Designing a minibinder against a Pseudomonas LuxR-family transcriptional regulator

Target sequence: MKANTQQIEDSQADTPIRLTPREQQVLLWCAYGKSSWEIGQILQCQESTVNFHVGNILRKFDVSTRVAAVIKAIRYGMLAEQ

Starting binder sequence: PNFEIFRAALRQLEKIADNGFKIDESEAIELLSDFLEIAPRASSEGTPEVRKFFRKTLKYFRKSAEKMGSPELRELLDKVEKFLAQ

Predicted starting complex, target first:
Amino acid sequence: MKANTQQIEDSQADTPIRLTPREQQVLLWCAYGKSSWEIGQILQCQESTVNFHVGNILRKFDVSTRVAAVIKAIRYGMLAEQ
Amino acid sequence: PNFEIFRAALRQLEKIADNGFKIDESEAIELLSDFLEIAPRASSEGTPEVRKFFRKTLKYFRKSAEKMGSPELRELLDKVEKFLAQ
């Protein structure tokens, strides 16, 4: 095995967190202040599905609140002017 | 738009800070540190509106810092306030 885990971490300085396309959509609407139910109406999925994506987003950003994830996403340029 | 996203995020911060909720001191410090990182970029794009929203958010974070009795949070909030006074 030639993979060096140290080389993988060379991208950790200010590296954006990777979100799936669906997680990006959910996070964007969270940034606009939409509830999980409202997001479900917008994306045509169940509220429980939105909560699942929010949970993954919070875990990926290592935060406990939606707004903390939104602020980090702004910091990393992940909510670019749209 | 980017400005509308900033405004909505700050409104959510106001509600979080005002409710005295379950964010601990270390999470609050990280949140304010991230806020300080984005403030210059947000200021350059919509300075009067962004400054107004940041000032409201600062007010609510000071309430939270008083409830926690955190000198470290108070010092961070002083830095934010100094930035906003520019």

All complexes described here were modelled, so the structures and binding outcomes are predictions rather than measurements.

The first mutant carried L13->I and E30->W in the binder, and predicted affinity fell relative to the reference, the best design so far and at this point the starting sequence. L13 had rested against target V67 and I71, while E30 had formed a salt bridge with target K72. Tryptophan cannot keep that charge pair, but the mutant could not be placed reliably, leaving the cause open.

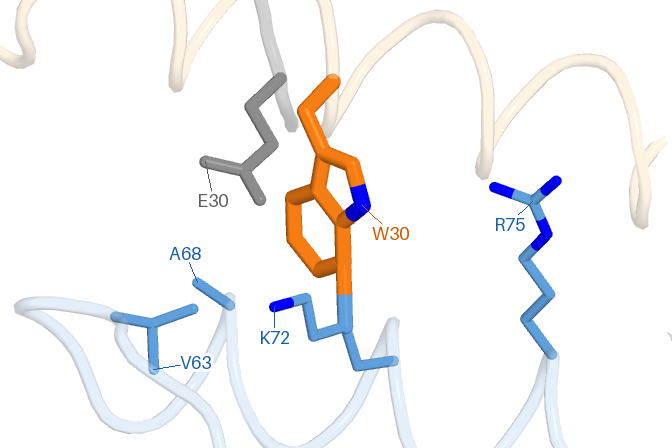
E30->W near target V63, A68, K72 and R75, with the old side chain gray, the new one orange and target residues blue. Here and below, any dashes link polar atoms that lie close in one sampled model; the discussion ignores those that don't recur across predictions.

E4->D left predicted affinity essentially unchanged, and the reference was kept. In the binder's first helix, E4 had lain against target Y32. The shorter aspartate gave up that contact and sat near the like charge of target E81, apparently at little cost.

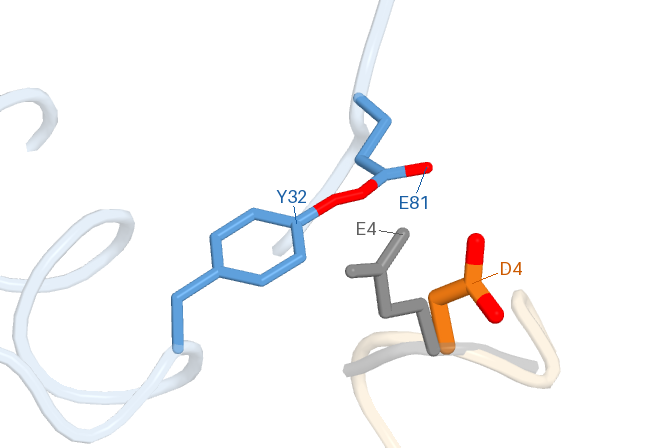
E4->D with target Y32 and E81.

The mutant with F6->L and E27->Y was expected to be a weaker binder. F6 had only grazed target I74, whereas E27, in the binder's second helix, had hydrogen-bonded to target S64. A bulky ring may suit that polar site poorly, though no dependable complex emerged to show it.

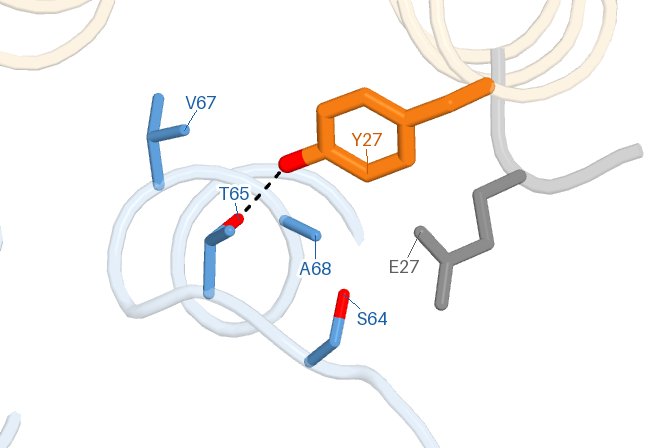
E27->Y with target S64, T65, V67 and A68.

With N2->I and K22->A, predicted affinity decreased. N2 had touched target E81, and the binder's loop residue K22 had no lasting target contact. The mutant's placement was uncertain, so the contacts offered no explanation.

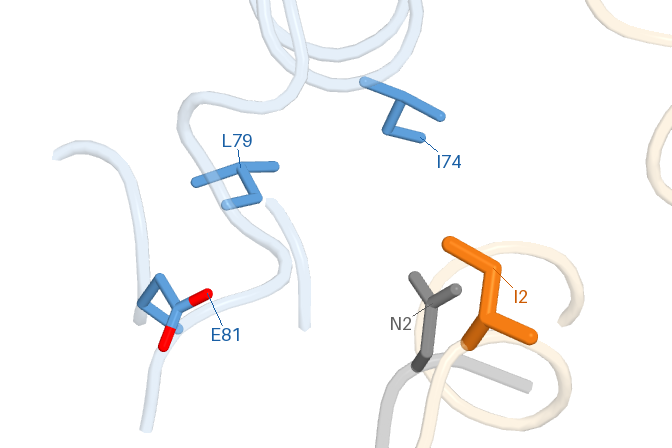
N2->I with target I74, L79 and E81.

A8->S together with F35->S raised predicted affinity, and this mutant became the reference. S8 kept alanine's packing against target Y32 and added a hydrogen bond to the backbone of target A31, plausibly because a hydroxyl is small enough to fit there. Binder position 35 only brushed target I71 before and after, while binder I38 gained packing on I71. Neither mutation was tested alone.

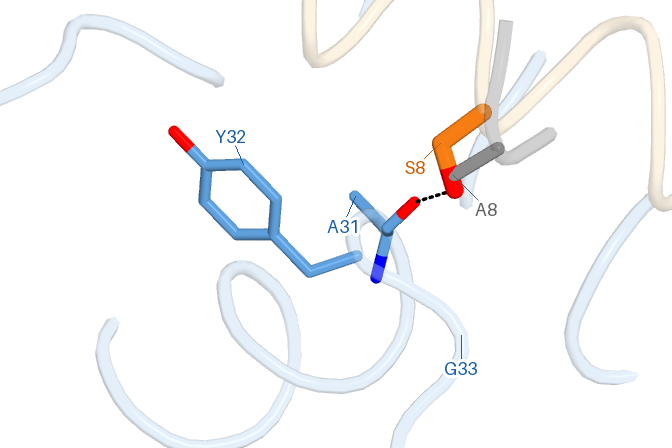
A8->S with target A31, Y32 and G33.

The pair I5->M and E37->D was predicted to be harmful. I5 had packed on target Y32, and the longer methionine also reached target L28, A31 and L79. D37 stayed against target R75 and added a salt bridge to it. These richer contacts did not account for the decline.

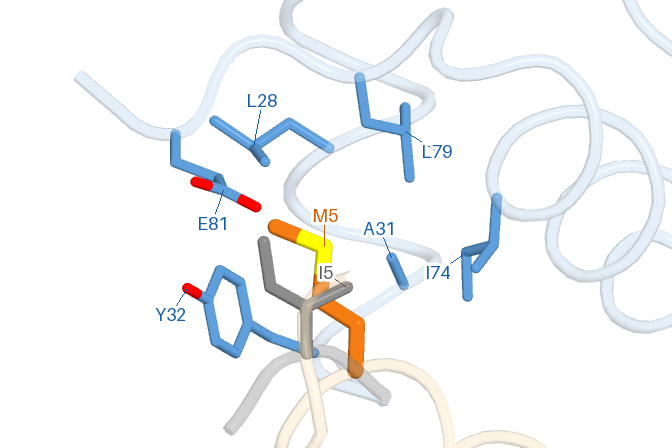
I5->M with target L28, A31, Y32, I74, L79 and E81.

Predicted affinity fell with N2->Q and L31->F. Q2 lost the faint contacts with target L79 and E81. F31 kept leucine's packing on target A68 and I71 and extended to V67. Meanwhile binder I16 shifted from target V67 to T65, and binder Q12 lost its hydrogen bond to the target A31 backbone, suggesting that the larger ring may have displaced its neighbours.

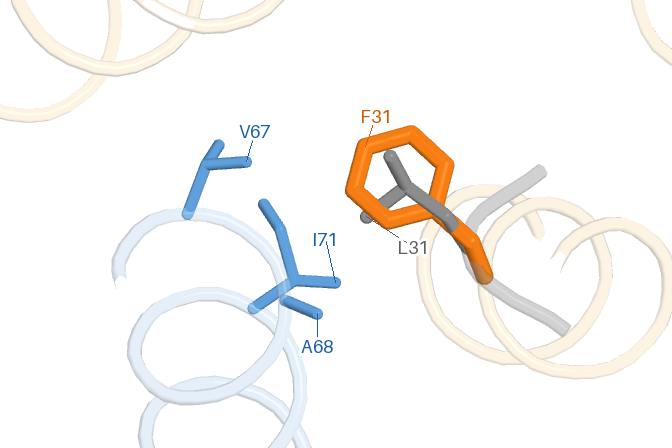
L31->F with target V67, A68 and I71.

Combining I23->L and D34->S gave what was expected to be a weaker binder. Loop position 23 remained at the fringe, near target T65. D34 had formed salt bridges with target K72 and R75, but S34 merely packed on target I71, and binder I38 lost contact with R75. Removing the acid from this basic patch was the likelier cause.

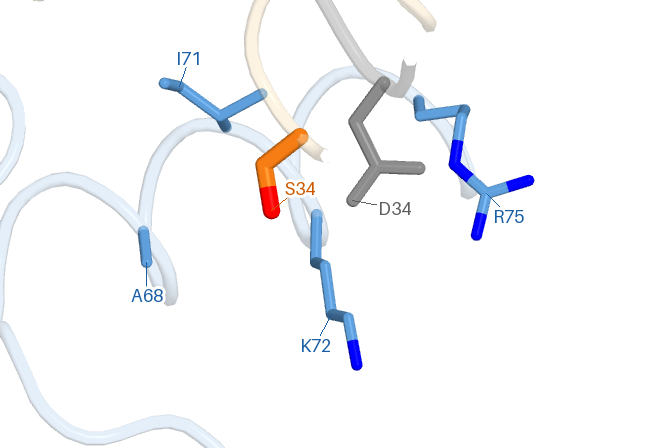
D34->S with target A68, I71, K72 and R75.

A9->H with I16->M sharply decreased predicted affinity. Binder A9 had faced target A31, V67, V70, I71 and I74, lightly touching each, and I16 had packed on V67. Histidine may be too large and polar for that hydrophobic recess, but the model found no trustworthy arrangement, and methionine could also have contributed.

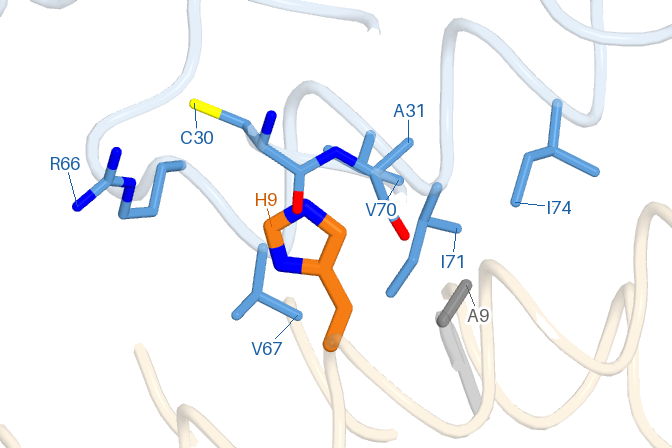
A9->H with target C30, A31, V67, V70, I71 and I74.

For E27->R with E37->D, predicted affinity went down. R27 traded glutamate's hydrogen bonds to target S64 for a salt bridge and backbone hydrogen bond with target D62, plus packing on V63. D37 again paired with target R75, but binder D34 lost its bridge to target K72. The new charge pairs seemed not to make up for those disturbed interactions.

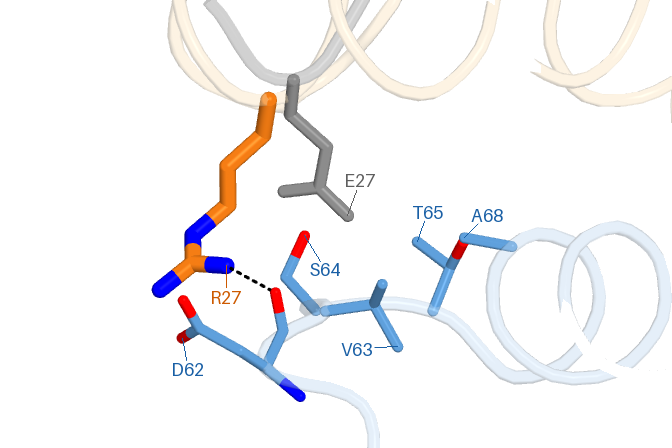
E27->R with target D62, V63, S64, T65 and A68.

E27->R alongside I38->Y was expected to make a much weaker binder. Besides removing the glutamate that bonded to target S64, it replaced an isoleucine nestled against target I71, I74 and R75. Tyrosine may have crowded that site, although no reliable complex was available to check.

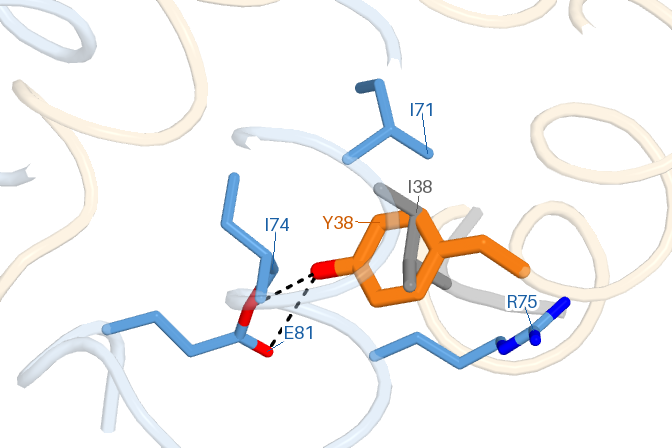
I38->Y with target I71, I74, R75 and E81.

Q12->V and D34->Y together were predicted to be very harmful, and the mutant had no convincing placement. Q12 had hydrogen-bonded to the backbone of target C30 and A31 and packed on V67, while D34 had bridged target K72 and R75. Valine has no side-chain hydrogen-bonding group and tyrosine is uncharged, so either loss could have mattered.

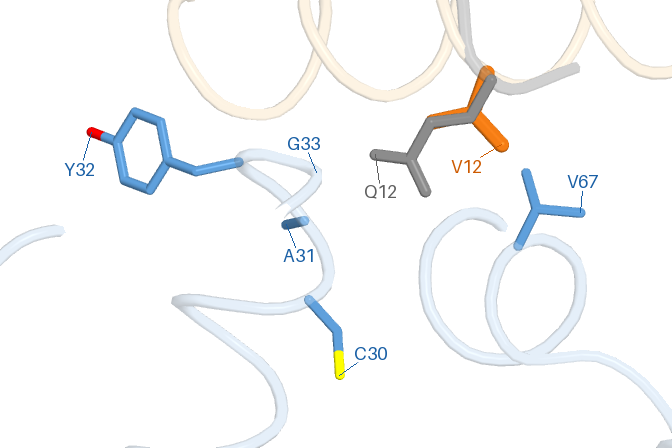
Q12->V, overlaid on the reference pose, with target C30, A31, Y32, G33 and V67.

With I23->L and L73->M, predicted affinity increased, and both were carried into the new reference. L23 skimmed target S64 and T65 just as isoleucine had, and position 73, in the binder's fourth helix, made no steady target contact either way. The contacts did not explain the gain, though it pointed further toward D34->S as the problem in the earlier I23->L mutant.

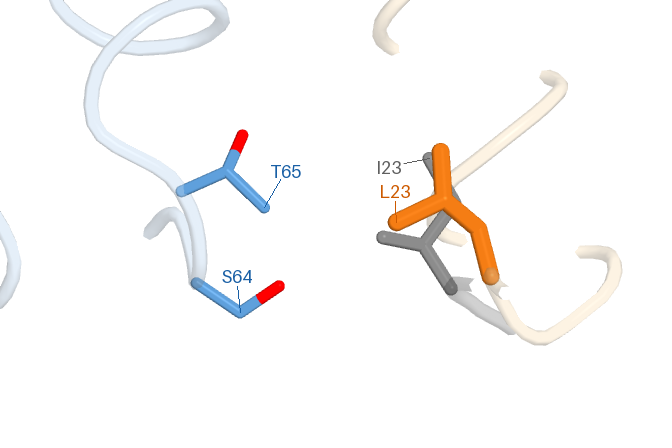
I23->L with target S64 and T65.

N2->M with D34->E was predicted to be harmless but no improvement, so the reference stayed. M2 lay more fully against target E81. E34 kept the salt bridge to target R75 but only packed against K72 and I71. Binder E30 moved from target K72 to V63 and the S64 backbone, and binder E27 lost a hydrogen bond to S64. Retaining an acid at position 34 may have made this reshuffling tolerable.

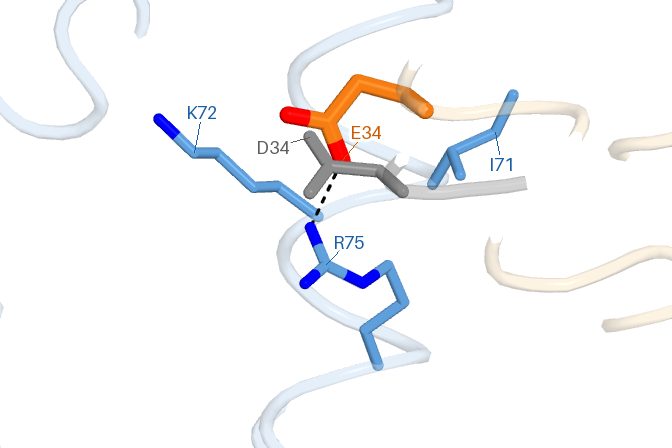
D34->E with target I71, K72 and R75.

Predicted affinity dropped steeply with I5->V and A9->S. V5 still packed on target Y32, and S9 lightly touched the same target residues as alanine, so the contacts did not reveal why. A hydroxyl facing target V70, I71 and I74 might be costly to bury, and valine offers less hydrophobic surface, but the two effects were not separated.

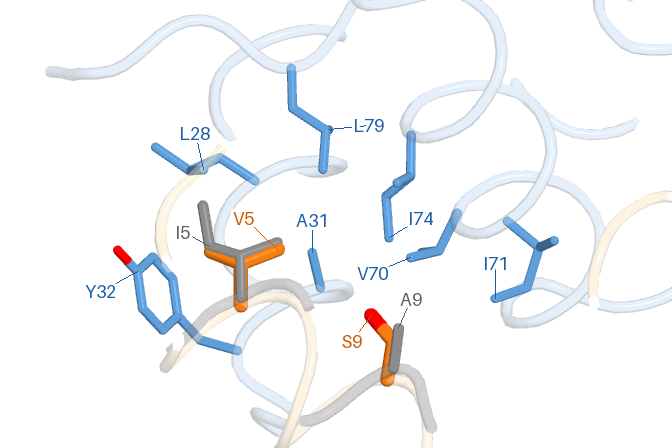
I5->V and A9->S with target L28, A31, Y32, V70, I71, I74 and L79.

D34->K alone was expected to give a far weaker binder, and the model could not settle on a complex. It put a positive charge where aspartate had paired with target K72 and R75. Repulsion was the natural inference, consistent with the declines seen whenever this binder position lost its acid.

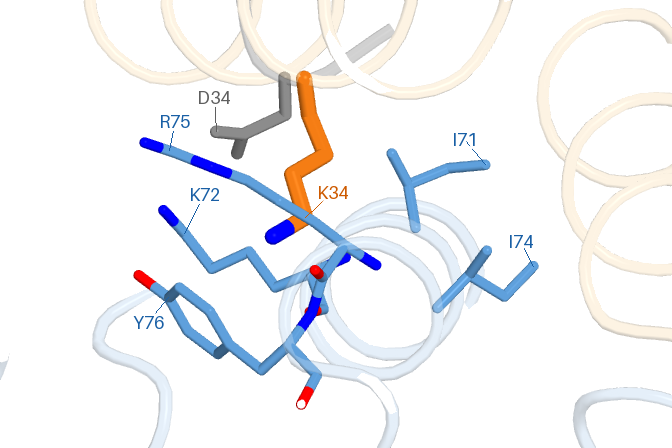
D34->K, overlaid on the reference pose, with target I71, K72, I74, R75 and Y76.

Predicted affinity rose with P1->S, which joined the reference. Proline at the binder's N-terminus had scarcely reached target Y32, whereas S1 hydrogen-bonded through its backbone to target Y32 and E81. Removing the ring probably freed the terminus to make these bonds.

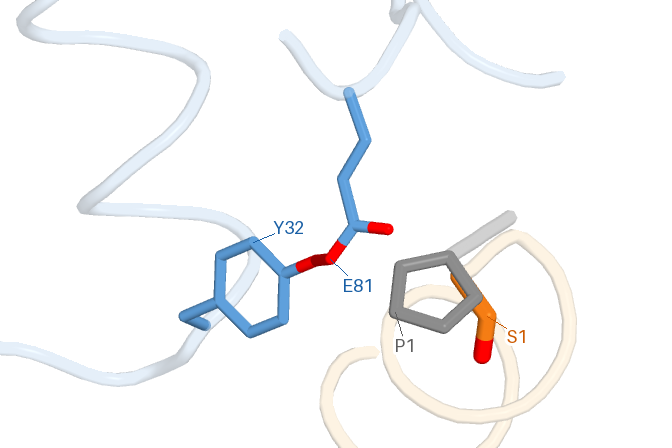
P1->S with target Y32 and E81.

I5->M paired with I16->S caused a large fall in predicted affinity. M5 kept target Y32 and exchanged I74 for A31 and L79. The small, polar S16 lost isoleucine's packing on target V67 and found no replacement, plausibly leaving that hydrophobic side chain less covered.

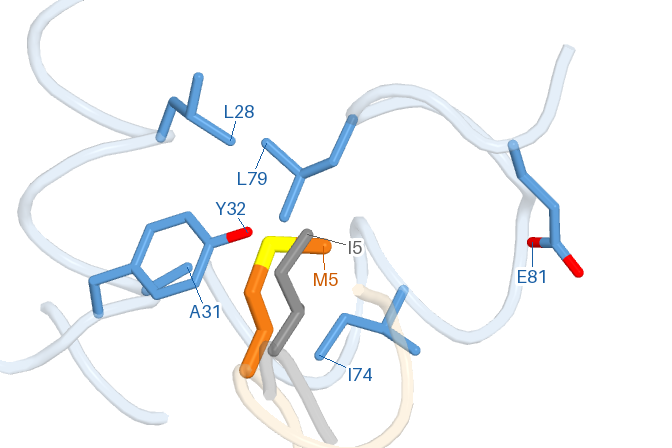
I5->M with target L28, A31, Y32, I74, L79 and E81.

On its own, I5->M left predicted affinity about level and was not adopted. Methionine retained target Y32 and I74 and added A31 and L79, without evident benefit. This implicated I16->S in the preceding drop and, less directly because the reference had since changed, E37->D in the earlier one.

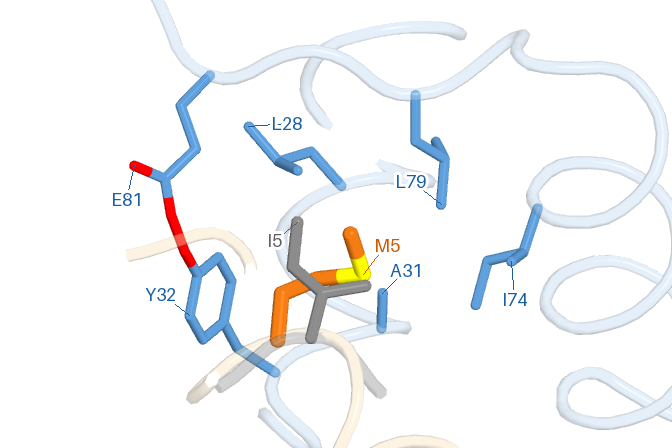
I5->M with target L28, A31, Y32, I74, L79 and E81.

The best design overall carried P1->S, A8->S, I23->L, F35->S and L73->M. It had a confidently modelled interface and was expected to be a much stronger binder than the starting design.

Final binder sequence: SNFEIFRSALRQLEKIADNGFKLDESEAIELLSDSLEIAPRASSEGTPEVRKFFRKTLKYFRKSAEKMGSPEMRELLDKVEKFLAQ

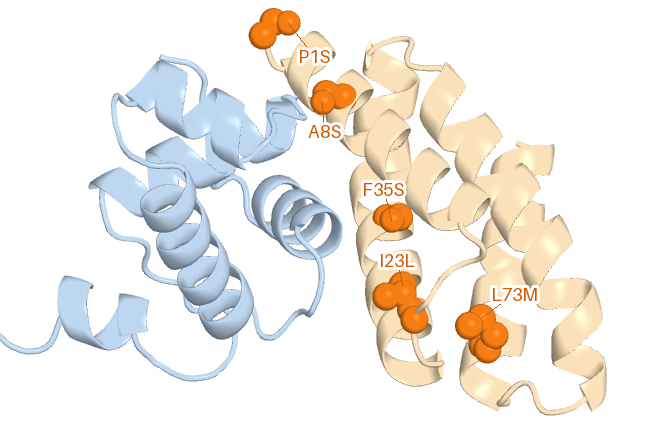
The final complex, with the target pale blue, the binder pale orange and side chains that differ from the start as orange spheres.

The predictions favored covering the target's hydrophobic surface at V67, A68, I71 and I74 with aliphatic side chains: binder L13, I16, L31 and I38, with alanine at position 9. Against target Y32, binder position 5 accepted isoleucine or methionine. Mutants with aromatic rings at 31 or 38, or polar residues at 9 or 16, all fared worse, although each carried a second mutation.

Around that core, the models favored hydrogen bonds to the target backbone from C30 to G33, supplied by binder S8 and Q12, and a serine at position 1 whose backbone reached target Y32 and E81. Target K72 and R75 called for an acid at binder position 34, supported by E30 and E37, while binder E27 suited target S64. The clearest thing to avoid was a positive charge at position 34, and extra contacts alone were no guarantee of higher predicted affinity.